The binder covers a surface of strands and loops, bordered by helices, on a metallopeptidase domain-containing protein from a Candidatus Bathyarchaeota archaeon. It is an 84-residue minibinder whose second strand pairs with a target strand, while two helices rest alongside.

Target sequence: MNKINELDYPAELEKCEDFSDVFELVKKAVKDVLGKWRVGLMLVLADLPLSIGAYHSLGSNSIVMNRKILEAVKNSTKSKRKLNLWIFLVLLHEYLHSLGYIDEFEVKTLSIKIISEKFGKEHPLTQLALKGLTSIFSENILNKALNIKTEQPKLIKSFEKINQPYIQ

Starting binder: SYTLNLYFTPDGGFNINSIFNDDDDITEKEFFEENRDEIIEFLRAYYRYIKAKGIISELVILEIRVFLLAAGITEEEFEEFLRQ

Co-folded model of the target and the binder:
């Protein structure tokens, strides 16, 4: 049973139009369930080894999303809804690392908890979280990523947007 | 109250952050306003360091820009920052 004044997370995720929208929703979900947030974090889109979907280096200001993997997922799914599910799960995983949750099992467990509470046990995102991030990287997606041309790093989100009040 | 974390990283980068709990009553805007001078001073020391070491990267310059703009530096002041 949802609490009074609770955000409709499934509907909000479907409204997301870019990484920044999804990341704001991830931050709201984590604050709502764990009571934690941080400042000094930005999103970077960069070309990484294809074994890495995204990462956050401890002590860094960034979550780095793998541009080639992302483009390959986008081209394979042809569904904004499914793409947003994937992005949410990846960003949630890395955001939890940025808050100091280092252990991969703990991060997976927290991800499942947060997503289950906000989306419900039967939602496709919850099912994706139970399978884990590695289930996302099919050989088809990896092969498509190999064909994507290397580009310069790109900042997805700036701290100018982060300076706006965060609504509960 | 909260802890302002400012440090150079072993891999040649930097970090500026704070982690908050529900009972903290501060916005991101207030954080950058409260710590403006410390952030600017820290980034100037960092920039001098990476210039002296010859380890400037495009991503690091983007990161410096983001934090300076958040602290209230204008685009013109950022360009001047890079020249010093």
């Amino acid at each position: 049973m949802n609490k009074i004044n609770e955000l409709d997370y499934p509907a909000e995720l479907e409204k997301c139009e870019d990484f920044s929208d999804v990341f704001e929703l991830v931050k709201k979900a984590v604050k709502d369930v764990l009571g934690k947030w941080r400042v000094g974090l930005m999103l970077v889109l960069a070309d990484l080894p294809l074994s890495i979907g995204a990462y956050h280096s401890l002590g860094s200001n960034s979550i780095v999303m793998n541009r080639k993997i992302l483009e390959a997922v986008k081209n394979s799914t042809k569904s904004k809804r499914k793409l947003n599910l994937w992005i949410f799960l990846v960003l949630l995983h890395e955001y939890l690392h940025s808050l100091g949750y280092i252990d991969e099992f703990e991060v997976k467990t927290l991800s499942i908890k947060i997503i289950s509470e906000k989306f419900g046990k039967e939602h496709p995102l919850t099912q994706l979280a139970l399978k884990g991030l590695t289930s996302i990287f099919s050989e088809n997606i990896l092969n498509k990523a190999l064909n994507i041309k290397t580009e310069q790093p790109k900042l997805i989100k700036s701290f100018e947007k982060i300076n706006q009040p965060y609504i509960q | 109250s909260y802890t302002l974390n400012l440090y150079f990283t072993p891999d040649g980068g930097f970090n500026i952050n704070s982690i908050f709990n529900d009972d903290d009553d501060i916005t991101e805007k207030e954080f950058f306003e409260e710590n403006r001078d410390e952030i600017i001073e820290f980034l100037r020391a960092y920039y001098r360091y990476i210039k002296a070491k010859g380890i400037i990267s495009e991503l690091v310059i983007l990161e410096i820009r983001v934090f300076l703009l958040a602290a209230g530096i204008t685009e013109e002041e950022f360009e001047e920052f890079l020249r010093q």

All structures and binding effects here are model predictions, so experiments might show something different. Each step makes one or more replacements in the incumbent, the best binder so far, and is judged against it.

Problem: What does F20W, in the binder's second strand, do to binding?

Solution: It is predicted to diminish binding greatly. Binder Phe20 forms a backbone hydrogen bond with target Trp37 and lies against Trp37 and Val39. With tryptophan, the binder cannot be placed reliably, perhaps because the larger ring does not fit.

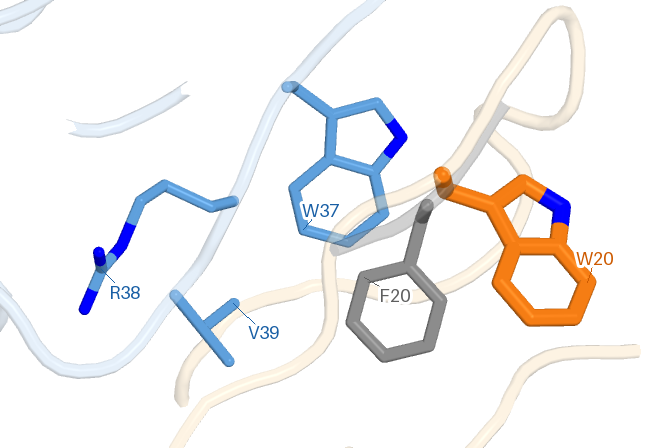
F20W beside target Trp37, Arg38 and Val39, with the old side chain gray, the new one orange and target residues blue. Here and below, any dashes link polar atoms that lie close in one sampled model; some don't hold up in repeat predictions, and the text doesn't count them.

Problem: How does S18N, on the same strand, fare?

Solution: The variant is predicted to bind far worse. Asparagine keeps serine's backbone hydrogen bond to target Val39, and binder Asn21 gains contact with target Lys36. These contacts do not explain the loss.

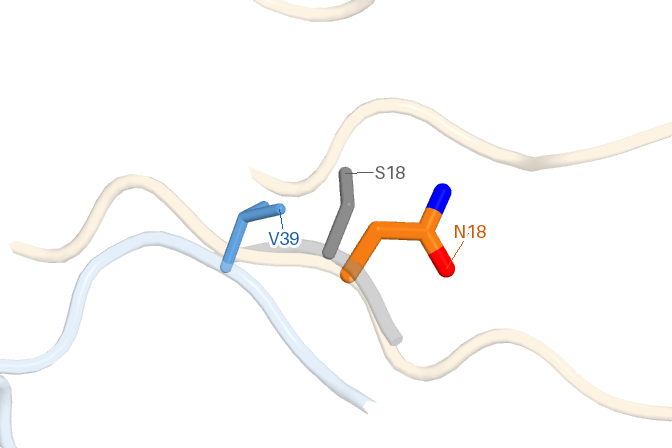
S18N with target Val39.

Problem: What follows from Y7W, in the binder's first strand?

Solution: Predicted binding is essentially unchanged, and the incumbent stays. Tyrosine only grazes target Gly59, whereas tryptophan rests on it and hydrogen-bonds to its backbone. Binder Asn15 loses its own bond to that glycine, so the changes may cancel.

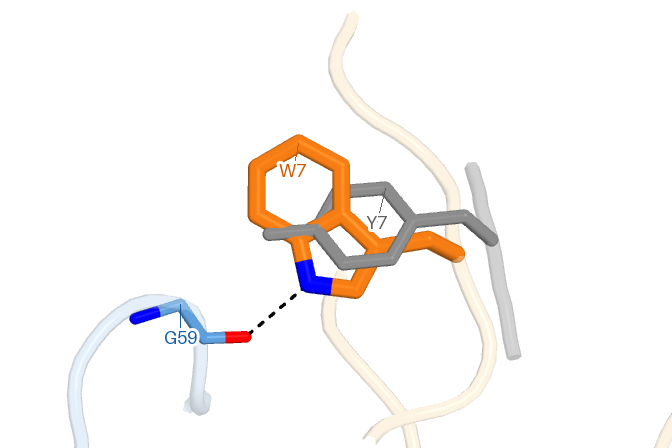
Y7W with target Gly59.

Problem: Does N15H, in the second strand, help or hurt?

Solution: It is predicted to destabilize the complex. Histidine retains the hydrogen bond to target Gly59 and adds packing against Gly59 and Ser60. A ring may crowd this target loop.

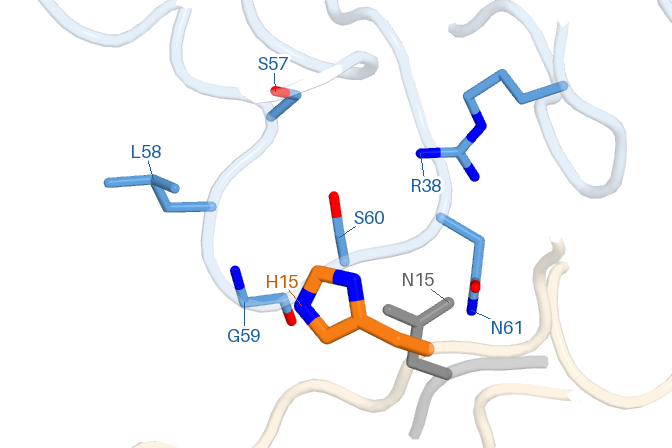
N15H near target Gly59, Ser60 and Asn61.

Problem: What happens when F20Y adds a hydroxyl to the binder's ring?

Solution: The replacement is predicted to diminish binding. Tyrosine preserves the backbone pairing and the contacts with target Trp37 and Val39, so the cause is unclear. Its hydroxyl may suit these nonpolar neighbors poorly.

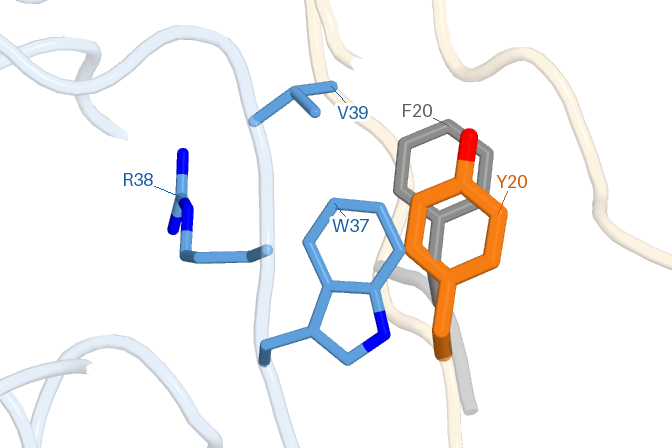
F20Y with target Trp37, Arg38 and Val39.

Problem: What if F20S puts a small polar side chain there?

Solution: This design is predicted to bind worse. Serine still pairs with and touches target Trp37 but no longer reaches Val39, suggesting that the lost hydrophobic cover matters.

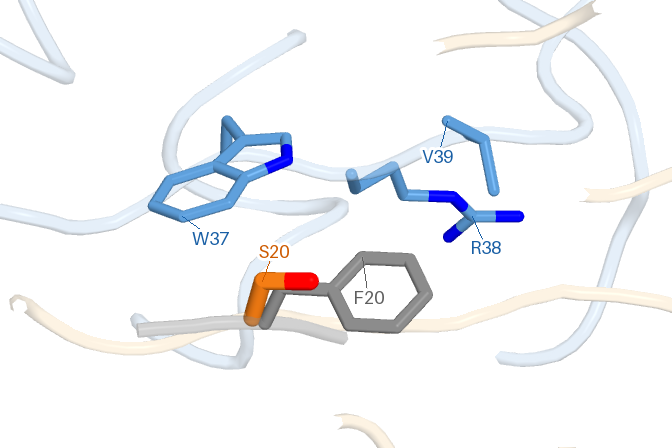
F20S with target Trp37, Arg38 and Val39.

Problem: How does F32L, in the binder's first helix, affect the complex?

Solution: The step is predicted to destabilize it. Phenylalanine only brushes target Phe159 and Asn163, while leucine settles against Phe159. However, binder Phe14 loses its backbone hydrogen bond to target Asn61, possibly reflecting altered packing within the binder.

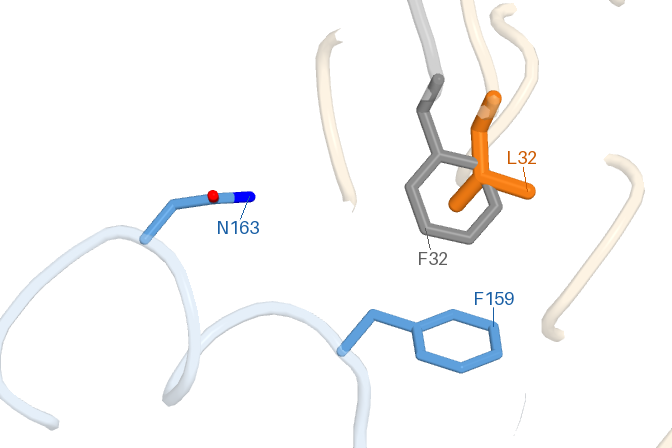
F32L with target Phe159 and Asn163.

Problem: What do S18G and F20I do together in the second strand?

Solution: They are predicted to diminish binding sharply. Both positions keep their backbone bonds, but isoleucine misses target Val39, and binder Ile19 loses target Arg38 and Leu99. Glycine may loosen the strand, though the two effects cannot be separated.

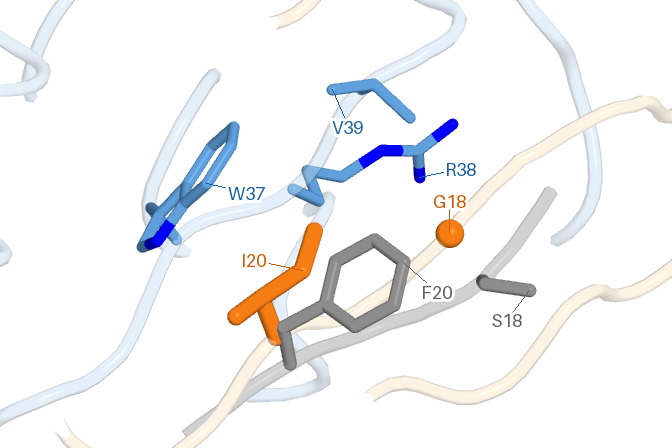
S18G and F20I with target Trp37, Arg38 and Val39.

Problem: How does S18T, which adds a methyl group, compare with the incumbent?

Solution: It is predicted to bind worse. The backbone hydrogen bond to target Val39 disappears, leaving only glancing contact with that strand. Threonine generally suits strands, but here it seems to disturb the pairing.

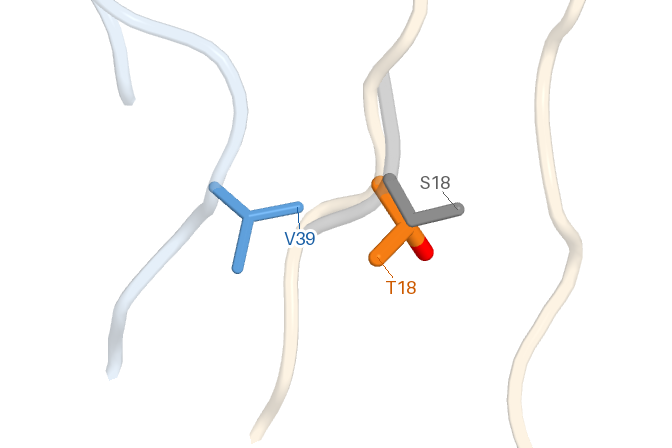
S18T with target Val39.

Problem: What comes of F32E, which adds a charge to the first helix?

Solution: It is predicted to destabilize the complex severely. Although the original ring scarcely meets target Phe159 and Asn163, glutamate leaves no dependable bound arrangement. Binder Phe32 may support the fold that presents the interface.

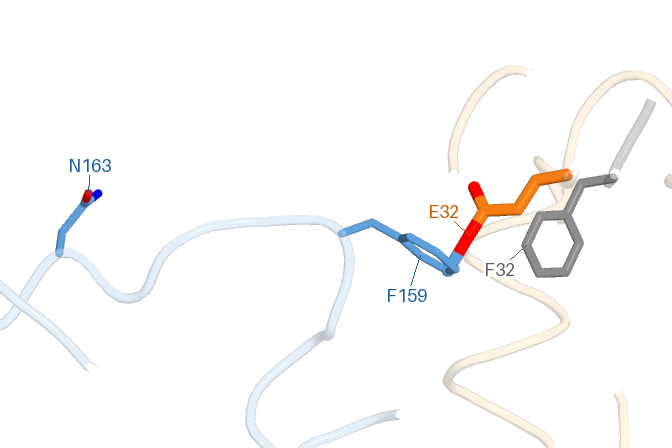
F32E with target Phe159 and Asn163.

Problem: Does N15A, which shortens a second-strand side chain, help or hurt?

Solution: It is predicted to boost binding and is carried forward. Alanine gives up the hydrogen bond to target Gly59 and only skims that loop. Meanwhile, binder Asp24 meets target Trp37, binder Val66 meets target Ser158, and binder Glu28 bonds to the backbone of target Gly40. A smaller residue may let the binder seat better.

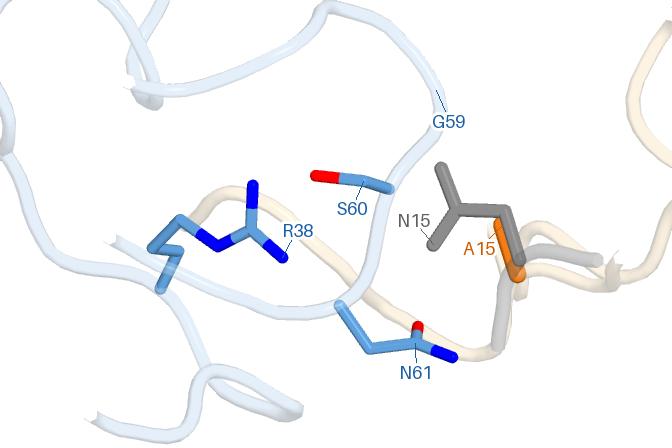
N15A with target Arg38, Gly59, Ser60 and Asn61.

Problem: What is the effect of E63K, a charge reversal in the second helix?

Solution: The design is predicted to bind better and becomes the incumbent. Lysine keeps glutamate's contact with target Met42 and adds hydrogen bonds to target Asn61 and Ser62. Its long chain and terminal amine plausibly serve both roles. The binder shifts, and its Ile16 loses a backbone bond to target Asn61.

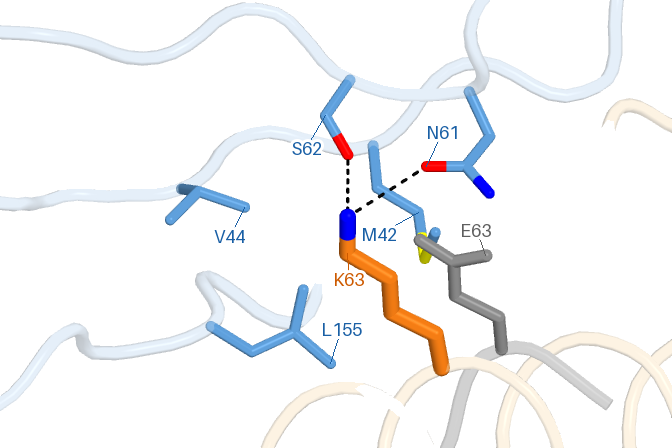
E63K with target Met42, Asn61 and Ser62.

Problem: How does this incumbent respond to F20H, in its second strand?

Solution: The replacement is predicted to diminish binding greatly. Histidine holds on to target Trp37 but loses Val39, and binder Phe14 and Lys63 lose their bonds to target Asn61. A smaller, more polar ring appears to be a poor substitute on this hydrophobic patch.

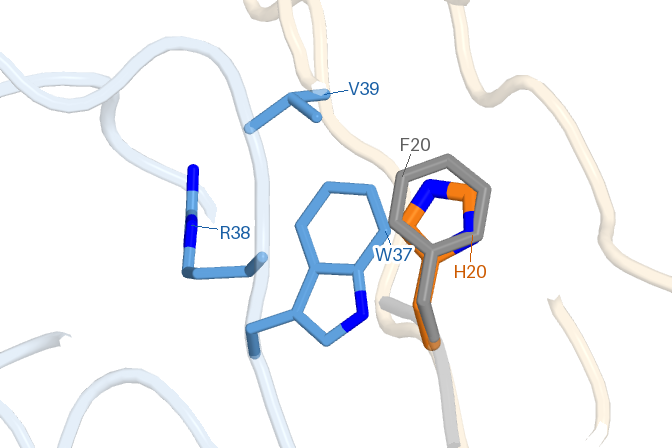
F20H with target Trp37, Arg38 and Val39.

Problem: What results from combining N21G, in a binder loop, with L62A, in the second helix?

Solution: The pair is predicted to stabilize the complex, and both are kept. Glycine, like asparagine, hardly contacts target Gly35 and Trp37. Alanine just reaches target Leu155, whereas leucine has no consistent partner. Elsewhere, binder Leu59 gains target Val44 and Leu155, and binder Ile19 gains target Arg38. The benefit may be indirect, and neither replacement can take sole credit.

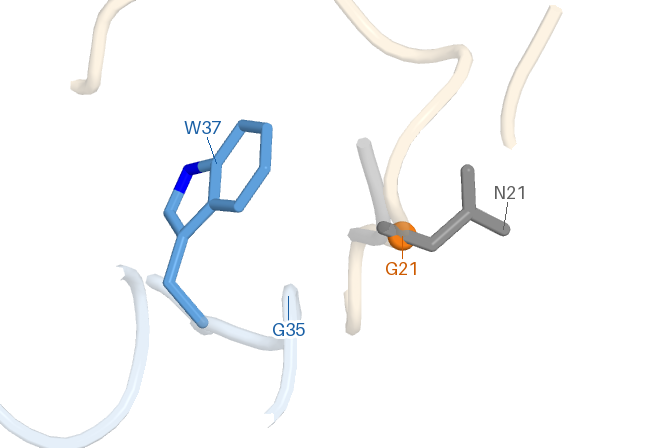
N21G with target Gly35 and Trp37.

Problem: How do N17D, in the second strand, and F32Y, in the first helix, fare together?

Solution: The variant is predicted to bind worse. Aspartate adds a salt bridge to the existing contact with target Arg38, and tyrosine gains hydrogen bonds to target Gly40 and Glu160. Yet binder Glu28 loses its bond to target Gly40 and nears the like-charged target Glu24. These costs may outweigh the gains, with neither replacement singled out.

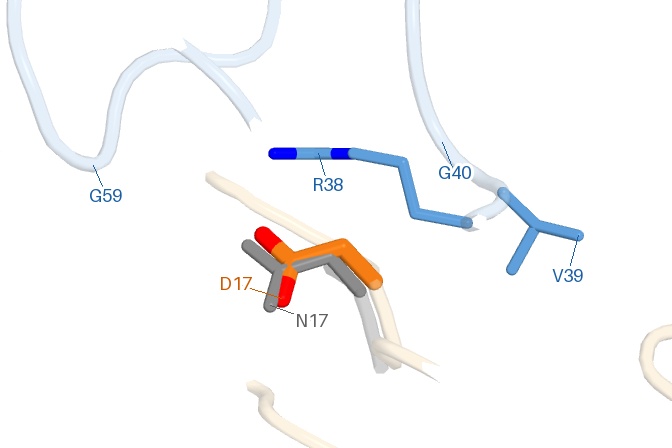
N17D with target Arg38, Val39, Gly40 and Gly59.

Problem: What does E28H, in the first helix, do to the complex?

Solution: It is predicted to destabilize it. Histidine stays against target Val39, touches target Ile162 and hydrogen-bonds to target Glu160, but glutamate's bond to the target Gly40 backbone is gone. Binder Asp22 also unpairs from target Gly35. The lost bonds may be worth more than the new contacts.

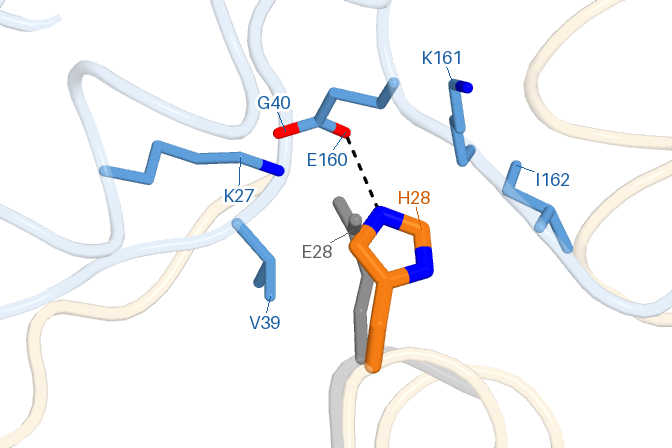
E28H with target Val39, Gly40, Glu160 and Ile162.

Problem: What happens when A15L enlarges a second-strand side chain?

Solution: This design is predicted to bind far worse. Alanine lightly touches target Gly59, while leucine presses on Gly59, Ser60 and Asn61. Binder Tyr7 loses its packing and hydrogen bond with that glycine. As with histidine, bulk here seems to obstruct the fit.

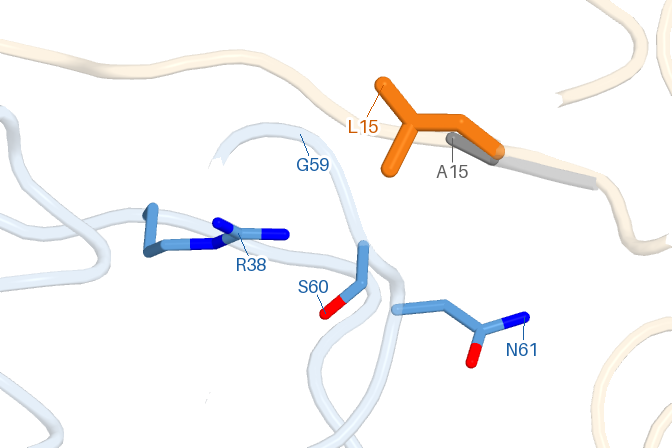
A15L with target Arg38, Gly59, Ser60 and Asn61.

Problem: How does I16M, at the neighboring binder position, affect binding?

Solution: It is predicted to diminish binding. Both side chains only graze target Val39 and Gly40, but binder Tyr7 and Glu28 lose their bonds to target Gly59 and Gly40, respectively. Despite some new contacts elsewhere, flexible methionine may brace the strand less well than branched isoleucine.

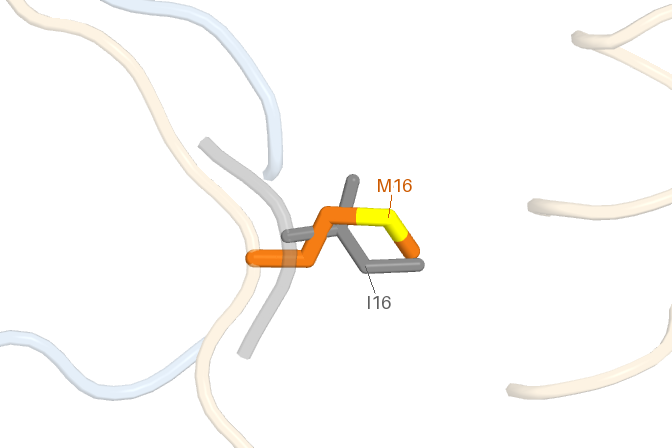
I16M, with no target residue close enough to be drawn.

The best design overall carries N15A, N21G, L62A and E63K. It is predicted to bind far better than the start, with a confidently modelled interface.

Final binder: SYTLNLYFTPDGGFAINSIFGDDDDITEKEFFEENRDEIIEFLRAYYRYIKAKGIISELVIAKIRVFLLAAGITEEEFEEFLRQ

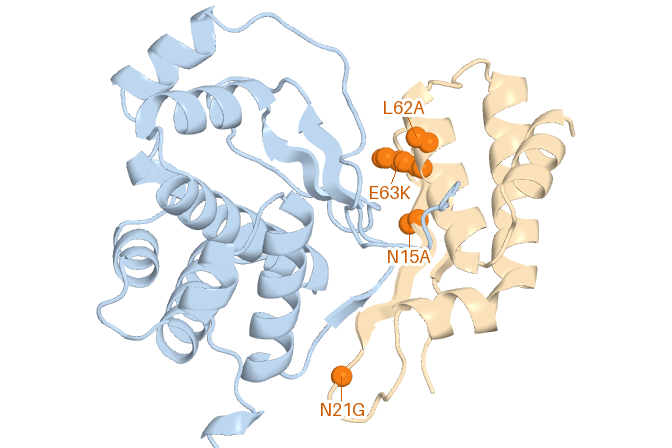
The final complex, with the target pale blue, the binder pale orange and side chains that differ from the start as orange spheres.

Against this target, the predictions favor backbone pairing of binder Ser18, Phe20 and Asp22 with target Val39, Trp37 and Gly35, respectively. Binder position 18 does best with serine, and position 20 with phenylalanine, whose nonpolar ring covers target Trp37 and Val39. Between them, hydrophobic Ile19 lies against target Arg38 and Leu99.

Around that strand, the predictions favor a small residue at binder position 15, isoleucine at 16, a glutamate at 28 that reaches the target Gly40 backbone, and a lysine at 63 that spans target Met42, Asn61 and Ser62. Binder Gly21 and Ala62 are supported only as a pair. The predictions argue against bulk at binder position 15, larger or more polar side chains at 20, and replacing Phe32 simply because it makes little contact with the target.